# Editing a minibinder against a bacterial aminopeptidase

The starting design was a minibinder of 65 residues and three helices, lying against a bacterial aminopeptidase mainly through its first two helices.

Target sequence: MHFTLVLKGHIRVAMAKFPYGTKGFHLDTLARLDLWANQLNYGHGTGHGVGFFLNVHEGPQGISPNPAVNQVFESDMITSNEPGLYIEGQYGIRIENLILSKELSDKEGGPFLEFETLTLFPIDLNLVDSKLLDASEKIWLNKYHTEVYDRLSAYLNEDERLWLQSKTFPI

Starting binder sequence: MSEEELLRLELKMYFAMLEEISKEYNKEVREILKKMAEEVYKYLKKYFPDDKELKELYKAVMEEE

In silico complex, binder last:
Amino acid sequence: MHFTLVLKGHIRVAMAKFPYGTKGFHLDTLARLDLWANQLNYGHGTGHGVGFFLNVHEGPQGISPNPAVNQVFESDMITSNEPGLYIEGQYGIRIENLILSKELSDKEGGPFLEFETLTLFPIDLNLVDSKLLDASEKIWLNKYHTEVYDRLSAYLNEDERLWLQSKTFPI
Amino acid sequence: MSEEELLRLELKMYFAMLEEISKEYNKEVREILKKMAEEVYKYLKKYFPDDKELKELYKAVMEEE
Repeated sequence: MHFTLVLKGHIRVAMAKFPYGTKGFHLDTLARLDLWANQLNYGHGTGHGVGFFLNVHEGPQGISPNPAVNQVFESDMITSNEPGLYIEGQYGIRIENLILSKELSDKEGGPFLEFETLTLFPIDLNLVDSKLLDASEKIWLNKYHTEVYDRLSAYLNEDERLWLQSKTFPI
Repeated sequence: MSEEELLRLELKMYFAMLEEISKEYNKEVREILKKMAEEVYKYLKKYFPDDKELKELYKAVMEEE
């Protein structure tokens, strides 16, 4: 159950469509909704900026509950999408991808933004309770894993492809 | 699959991912991907120092135009 709640938060950020002027704390709430509905939380920001100067400043933007992180999201920003859950003395969960902000091509009423998921990390389906995912979340996950398999399989030998296929089956 | 085989496959997929992504994005994204590869290369050196296939894949990531 807990892994799937973190995954729902990851998907909600990945699928977000939002107007220009949106800040990280608006998006951070999206990542936490299903955890909060179960009285769960995590003590770090959902994501931080990944700029071309990766080492010194984690960007002006971030997906964070801290309202002092004041930068509005703009096109072509790279941010981590890494919601988590940490059960003291038991285990921790973090699901991380990098996401790229971009303008939506069809925008009435002013500019909107969305995210493109850049990284191709398989999400562990053994930890996913499919009954907790709604239809749009299942569609996102299946599409993501199709892309993971299709793009990585060319680099792998036959046994490795079978392993990856087993980790990326549609649900 | 053994723990060692799984770790190797995870490293291989990580570098493969970075190489695949680098084909579609600008130089600035590629510089970020190279830094990600460098951080992970430490595990290649620690656990698979003689693995030629992993080293070649790492080099492909680092030598992208």

The binder's first helix ran along a helical part of the target, past Trp163, Glu160, Tyr155 and Arg151, mixing nonpolar contacts with salt bridges. Its second helix covered a largely hydrophobic patch of loops and strands, including the target's Val50, Phe52, Ile78 and Leu98. The third helix reached the target's Tyr155 through Leu57.

All structures and effects on binding here are a computer model's best guesses, not measurements. Every edit was made in the binder, and each mutant was built from and compared with the current lead, initially the starting design.

## Lys12 to Glu and Glu20 to Asp

Changing Lys12 to Glu and Glu20 to Asp, both in the first helix, was predicted to make binding far worse. Lys12 had lain against the target's Leu156 and formed a salt bridge with its Glu160, while Glu20 had engaged its Arg151 and Tyr155. The mutant could not be placed reliably on the target. An acid facing Glu160 could have turned attraction into repulsion, but this pair alone could not show which edit was responsible.

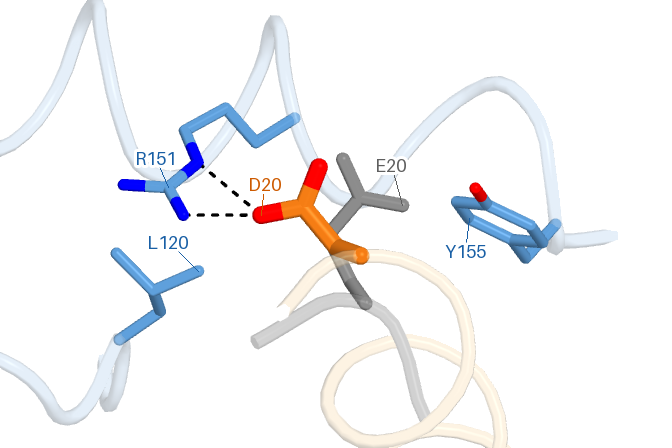
Glu20 to Asp near the target's Leu120, Arg151 and Tyr155, with the old side chain in gray, the new one in orange and target residues in blue. The close-ups each come from a single predicted structure, whose polar contacts are dashed; the text counts only contacts that most of the models share.

## Glu24 to Lys

With Glu24 changed to Lys, predicted affinity stayed about the same. At the end of the first helix, a salt bridge to the target's Arg151 gave way to two positive charges close together. That bridge was apparently dispensable, perhaps because a long lysine can turn its charge toward water.

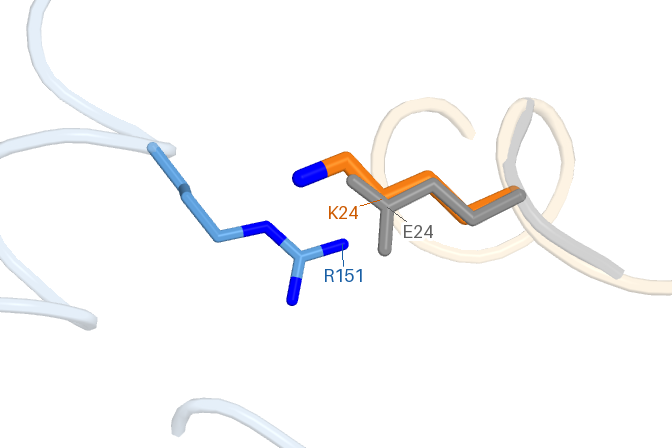
Glu24 to Lys beside the target's Arg151.

## Lys12 to Arg

The edit of Lys12 to Arg was expected to hurt binding severely. Arginine kept the salt bridge to the target's Glu160 but lost the contact with its Leu156, and the binder's Arg8 lost its own bridge to Glu160. A positive charge was evidently not enough here. Arginine's broad tip may have fitted less well than lysine's slender chain, though the contacts did not fully explain so large an effect.

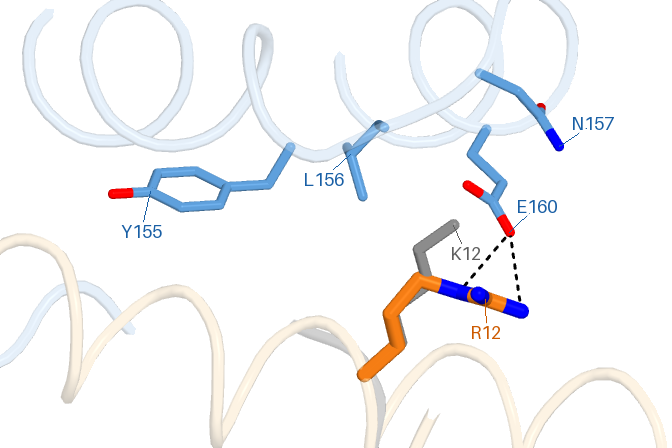
Lys12 to Arg among the target's Tyr155, Leu156, Asn157 and Glu160.

## Tyr25 to His and Leu57 to Met

A mutant combining Tyr25 to His with Leu57 to Met was predicted to bind much worse. Tyr25, in the loop after the first helix, had rested on the target's Leu100 and Leu118 and hydrogen-bonded to its Glu116. Neither new residue held a lasting contact. The binder also shifted, and its Leu6, Arg8 and Lys12 lost contacts with the target's Trp163, Glu160 and Leu156, respectively. The disturbance reached well beyond the edits and could not be assigned to either one.

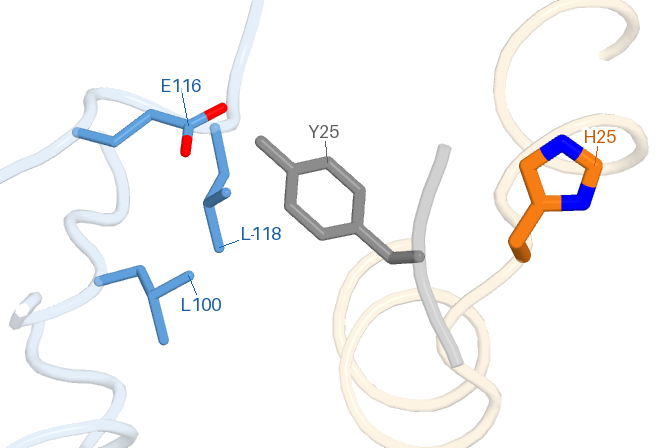
Tyr25 to His near the target's Leu100, Glu116 and Leu118.

## Met13 to Val and Met36 to Thr

Predicted affinity was lower when Met13 became Val and Met36 became Thr. In the first helix, Val13 touched the target's Phe121 and Leu156 instead of Trp163. In the second, Thr36 no longer reached the target's Leu98. Both edits replaced a long, flexible side chain with a short, branched one less suited to a helix, so either reach or helix stability may have suffered.

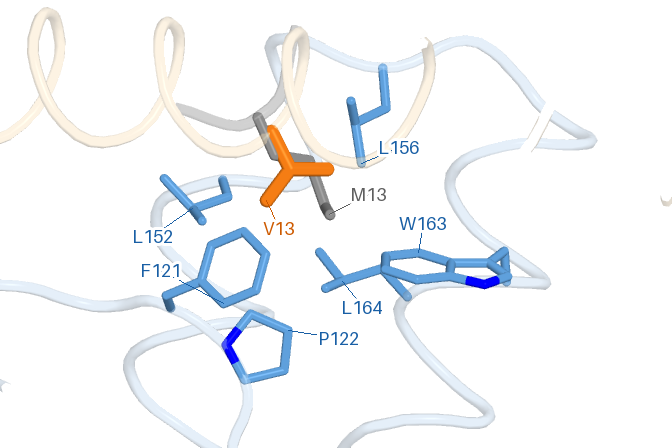
Met13 to Val with the target's Phe121, Leu156, Trp163 and neighboring residues.

## Glu20 to Arg and Lys35 to Glu

The predicted effect of Glu20 to Arg together with Lys35 to Glu was negative. Arg20 still leaned on the target's Tyr155, but it gave up the hydrogen bonds and salt bridge and put a positive charge beside Arg151. In the second helix, residue 35 moved from the target's Leu54 to its Val56. Repulsion at position 20 was a plausible cause, although the edits were not separated.

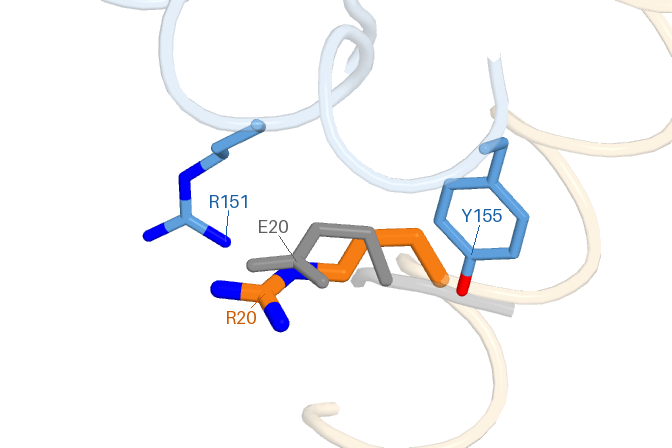
Glu20 to Arg beside the target's Arg151 and Tyr155.

## Leu9 to Lys

Replacing Leu9 with Lys made no real difference to predicted binding. Like the leucine, this first-helix lysine lay against the target's Glu160 and Trp163, and it added a salt bridge to Asp159. Its carbon chain probably stood in for leucine, while the new charge pair brought no evident net gain.

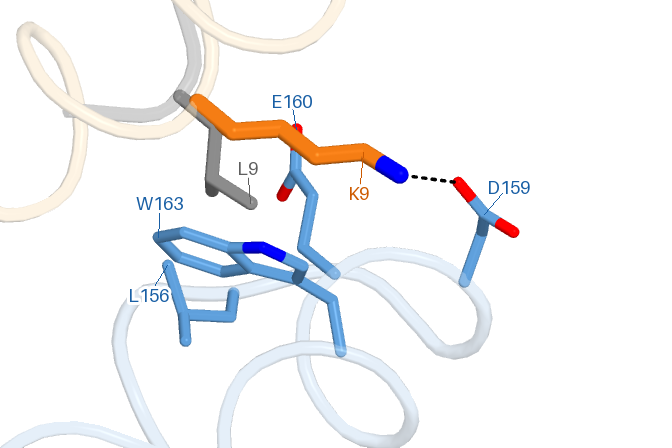
Leu9 to Lys near the target's Leu156, Asp159, Glu160 and Trp163.

## Glu20 to Lys

Glu20 to Lys, made alone, was expected to hurt. Lysine stayed in contact with the target's Arg151 and Tyr155 but formed neither the salt bridge nor the hydrogen bonds. The binder's Glu19 replaced its Lys23 as a hydrogen-bond partner for Tyr155, which apparently did not make up the loss.

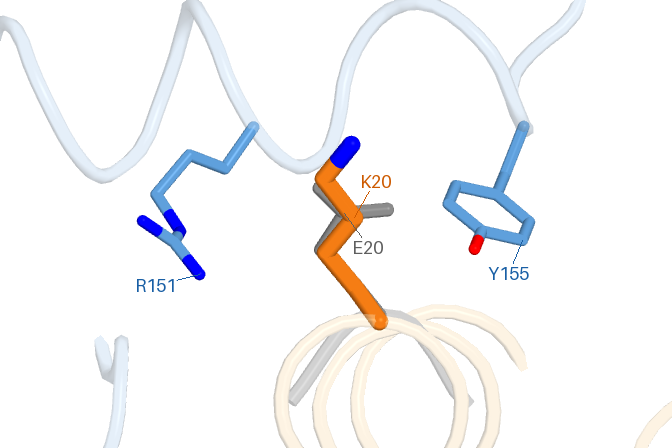
Glu20 to Lys beside the target's Arg151 and Tyr155.

## Glu20 to Gln

With Glu20 changed to Gln, the design was predicted to bind worse. Glutamine has nearly the shape of glutamate, and it hydrogen-bonded to both Arg151 and Tyr155 of the target. Being neutral, however, it could not form the salt bridge, and the binder's Lys23 again let go of Tyr155. This suggested that the negative charge itself mattered.

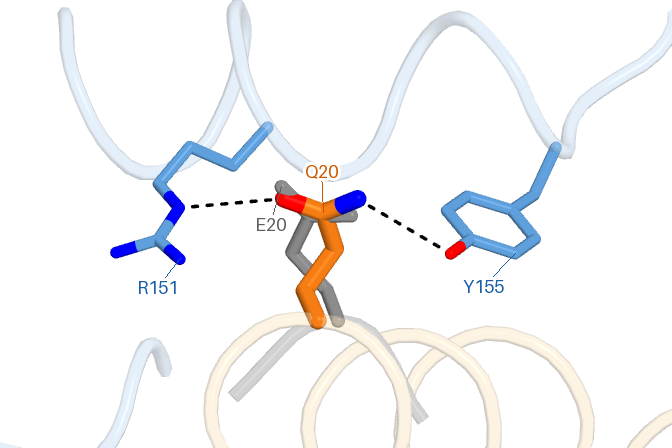
Glu20 to Gln next to the target's Arg151 and Tyr155.

## Glu20 to Asp

On its own, Glu20 to Asp left predicted affinity essentially unchanged. The shorter acid lost the backbone hydrogen bond involving the target's Arg151, but kept the salt bridge to it and the hydrogen bond to Tyr155. Charge seemed to count for more than length. The result also pointed to Lys12 to Glu as the likelier source of trouble in the first mutant.

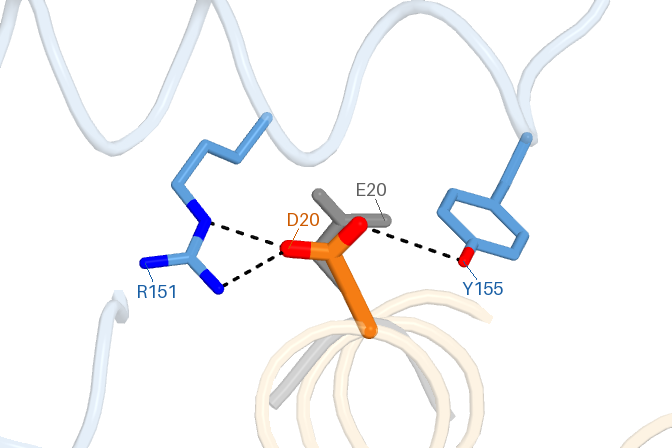
Glu20 to Asp next to the target's Arg151 and Tyr155.

## Ile32 to Val

Ile32 to Val was expected to help, and this mutant became the current lead. In the second helix, isoleucine had sat against the target's Val50 and Gly51. Valine, one carbon smaller, kept these contacts and also met the target's Ile78, while the binder's Tyr25 drew against Glu116. The smaller side chain may have let the helix settle more snugly into this hydrophobic patch.

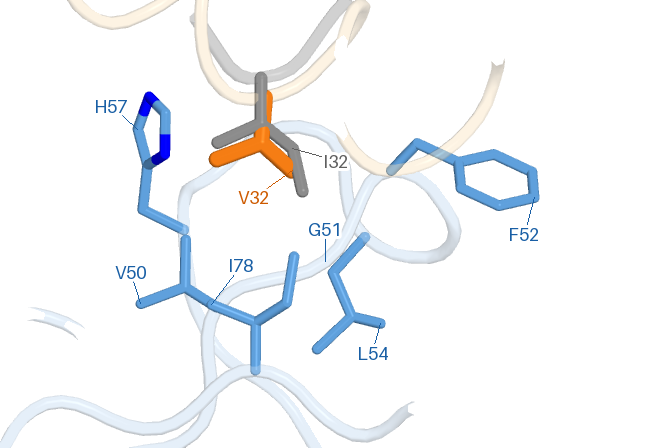
Ile32 to Val among the target's Val50, Gly51, Ile78 and neighboring residues.

## Glu28 to Trp

Changing Glu28 to Trp gave about the same predicted binding as the current lead, which now carried Val32. Early in the second helix, glutamate had touched the target's Phe52, and tryptophan spread over both Phe52 and Phe53. The added aromatic contact brought no clear benefit, perhaps because the ring remained partly exposed.

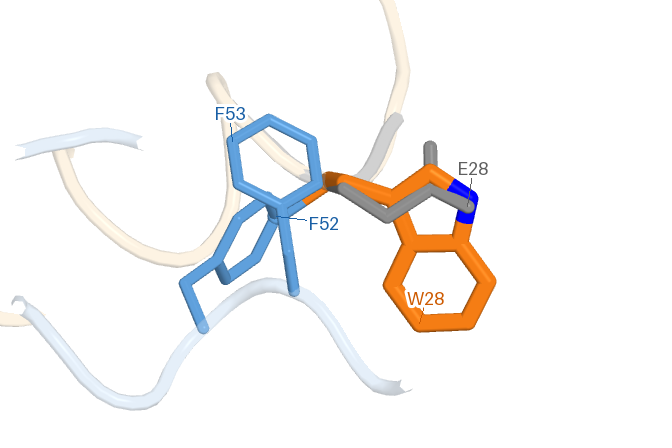
Glu28 to Trp by the target's Phe52 and Phe53.

## Glu39 to Asp and Leu57 to Gly

The predicted effect of Glu39 to Asp with Leu57 to Gly was neutral. Position 39, in the second helix, had no persistent contact with the target before or after. Leu57 only grazed the target's Tyr155 in the current lead, and glycine removed that contact. The third helix therefore seemed to contribute little directly.

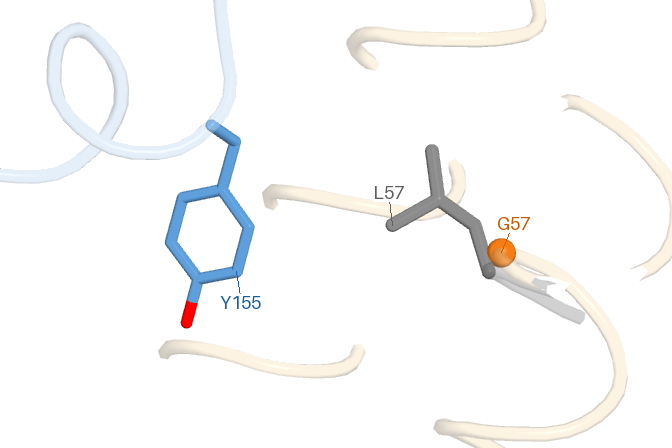
Leu57 to Gly near the target's Tyr155.

## Glu20 to Leu

Predicted affinity fell when Glu20 became Leu. Leucine still nestled against the target's Arg151 and Tyr155, but its side chain could offer neither charge nor hydrogen bonds, and the bond from the binder's Lys23 to Tyr155 disappeared. Nonpolar contact, it appeared, could not replace an acid at this site.

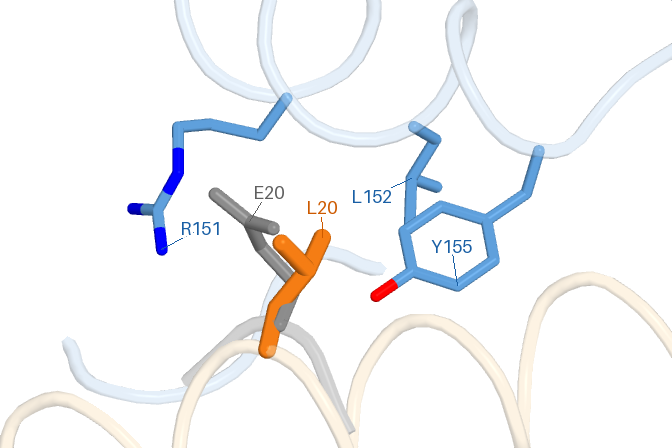
Glu20 to Leu with the target's Arg151, Leu152 and Tyr155.

## Leu9 to Pro and Met36 to Leu

Together, Leu9 to Pro and Met36 to Leu were expected to hurt greatly. The original residues had covered the target's Glu160 and Trp163, and its Leu98, respectively; the mutant yielded no trustworthy bound arrangement. Proline lacks the backbone hydrogen that a helix needs, so it may have distorted the first helix. A contribution from Leu36 could not be excluded.

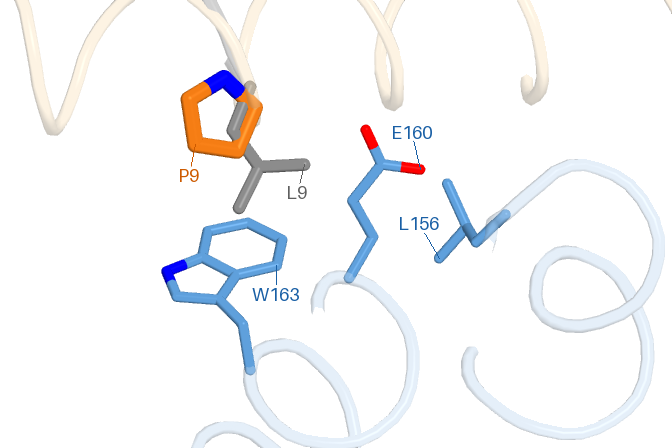
Leu9 to Pro near the target's Leu156, Glu160 and Trp163.

## Ala16 to Val and Tyr25 to Pro

A mutant carrying Ala16 to Val and Tyr25 to Pro was predicted to bind about as well as the current lead. Val16, in the first helix, kept alanine's contact with the target's Tyr155 and added Leu152. The binder's Met13 gained the target's Leu152, Leu156 and Leu164. Meanwhile, Pro25 gave up all of the tyrosine's contacts, and the binder's Met1, Arg8 and Lys12 each lost an interaction.

Gains may have offset losses. Either way, Tyr25 was not indispensable, and the lost contacts of Arg8 and Lys12 were unlikely to be the whole explanation for the earlier drops.

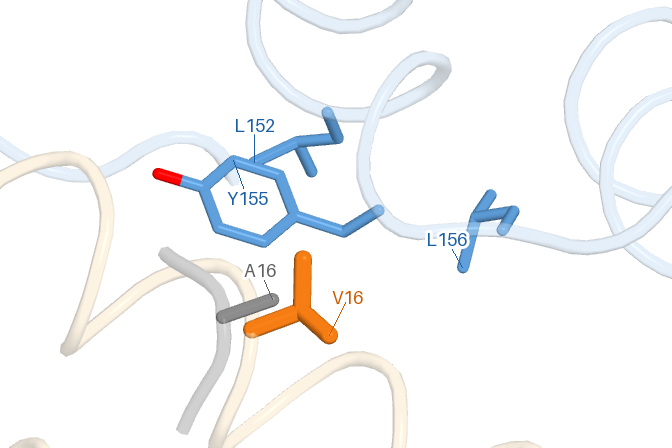
Ala16 to Val with the target's Leu152, Tyr155 and Leu156.

## Glu28 to Asp and Lys35 to Arg

Predicted affinity held roughly level with Glu28 to Asp and Lys35 to Arg. Asp28 still touched the target's Phe52, while residue 35 moved from the target's His57, its partner in the current lead, to Leu54. Both edits preserved charge, and this side of the second helix seemed tolerant of such swaps.

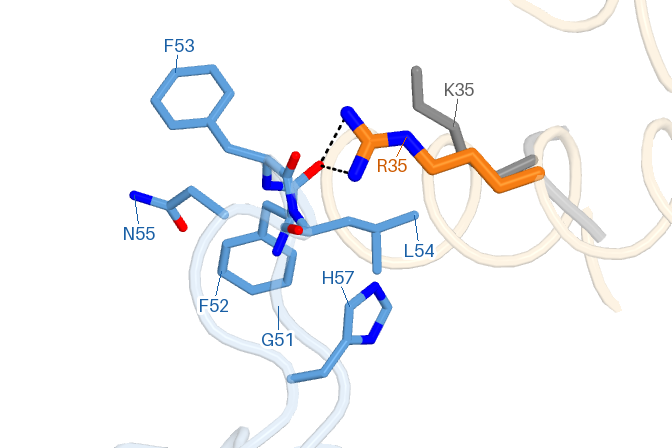
Lys35 to Arg along the target's Gly51 to Asn55 and its His57.

## Tyr14 to Arg and Met36 to Arg

The combination of Tyr14 to Arg and Met36 to Arg was predicted to bind better, and it became the current lead. In the first helix, Arg14 lay against the target's Phe121, as the tyrosine had. In the second, Arg36 preserved methionine's contact with the target's Leu98 and added a salt bridge to Glu96. A long chain with a positive tip plausibly suited this spot, where a hydrophobic residue neighbors an acid. Neither edit was tested alone, so the credit belonged to the pair.

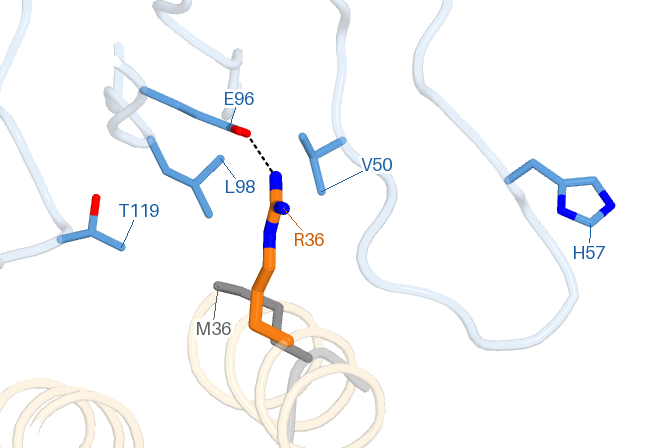
Met36 to Arg among the target's Val50, His57, Glu96, Leu98 and Thr119.

## The final design

The best design overall carried Ile32 to Val, Tyr14 to Arg and Met36 to Arg. Its predicted affinity was higher than that of the starting design, and its interface was modelled with confidence.

Final binder sequence: MSEEELLRLELKMRFAMLEEISKEYNKEVREVLKKRAEEVYKYLKKYFPDDKELKELYKAVMEEE

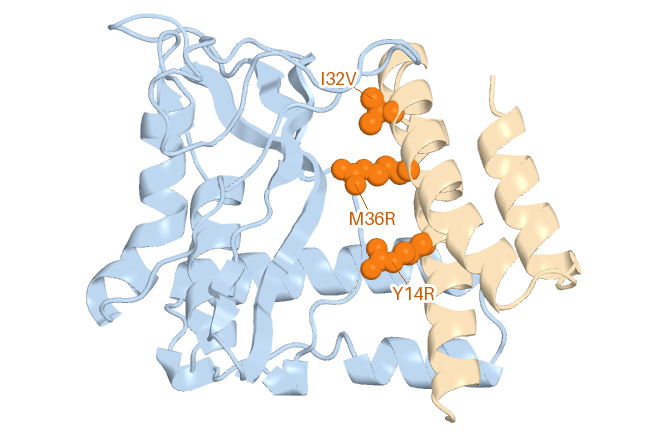
The whole final complex, with the target in pale blue, the binder in pale orange and the side chains that differ from the start as orange spheres.

## What this target wants from a binder

Along the binder's first helix, the predictions favored an acid at position 20, Glu or Asp, facing the target's Arg151 and Tyr155. They also favored lysine at position 12, beside the target's Leu156 and Glu160. Leu9, Met13 and Met17 supplied nonpolar contact across the target's Trp163, Phe121 and Leu120, with lysine an acceptable alternative at position 9.

On the second helix, the predictions favored a compact valine at position 32, against the target's Val50 and Ile78. They also favored arginine at position 36, spanning the target's Leu98 and Glu96, together with arginine at position 14 over its Phe121. Binder positions 24, 28, 39 and 57 looked more forgiving, and an extra contact did not by itself raise predicted affinity.

The predictions argued against a neutral or positive residue at position 20 and against arginine at position 12. On the weaker evidence of paired edits, they also argued for avoiding an acid at 12, proline within the first helix, His25 together with Met57, and short, branched side chains at both 13 and 36.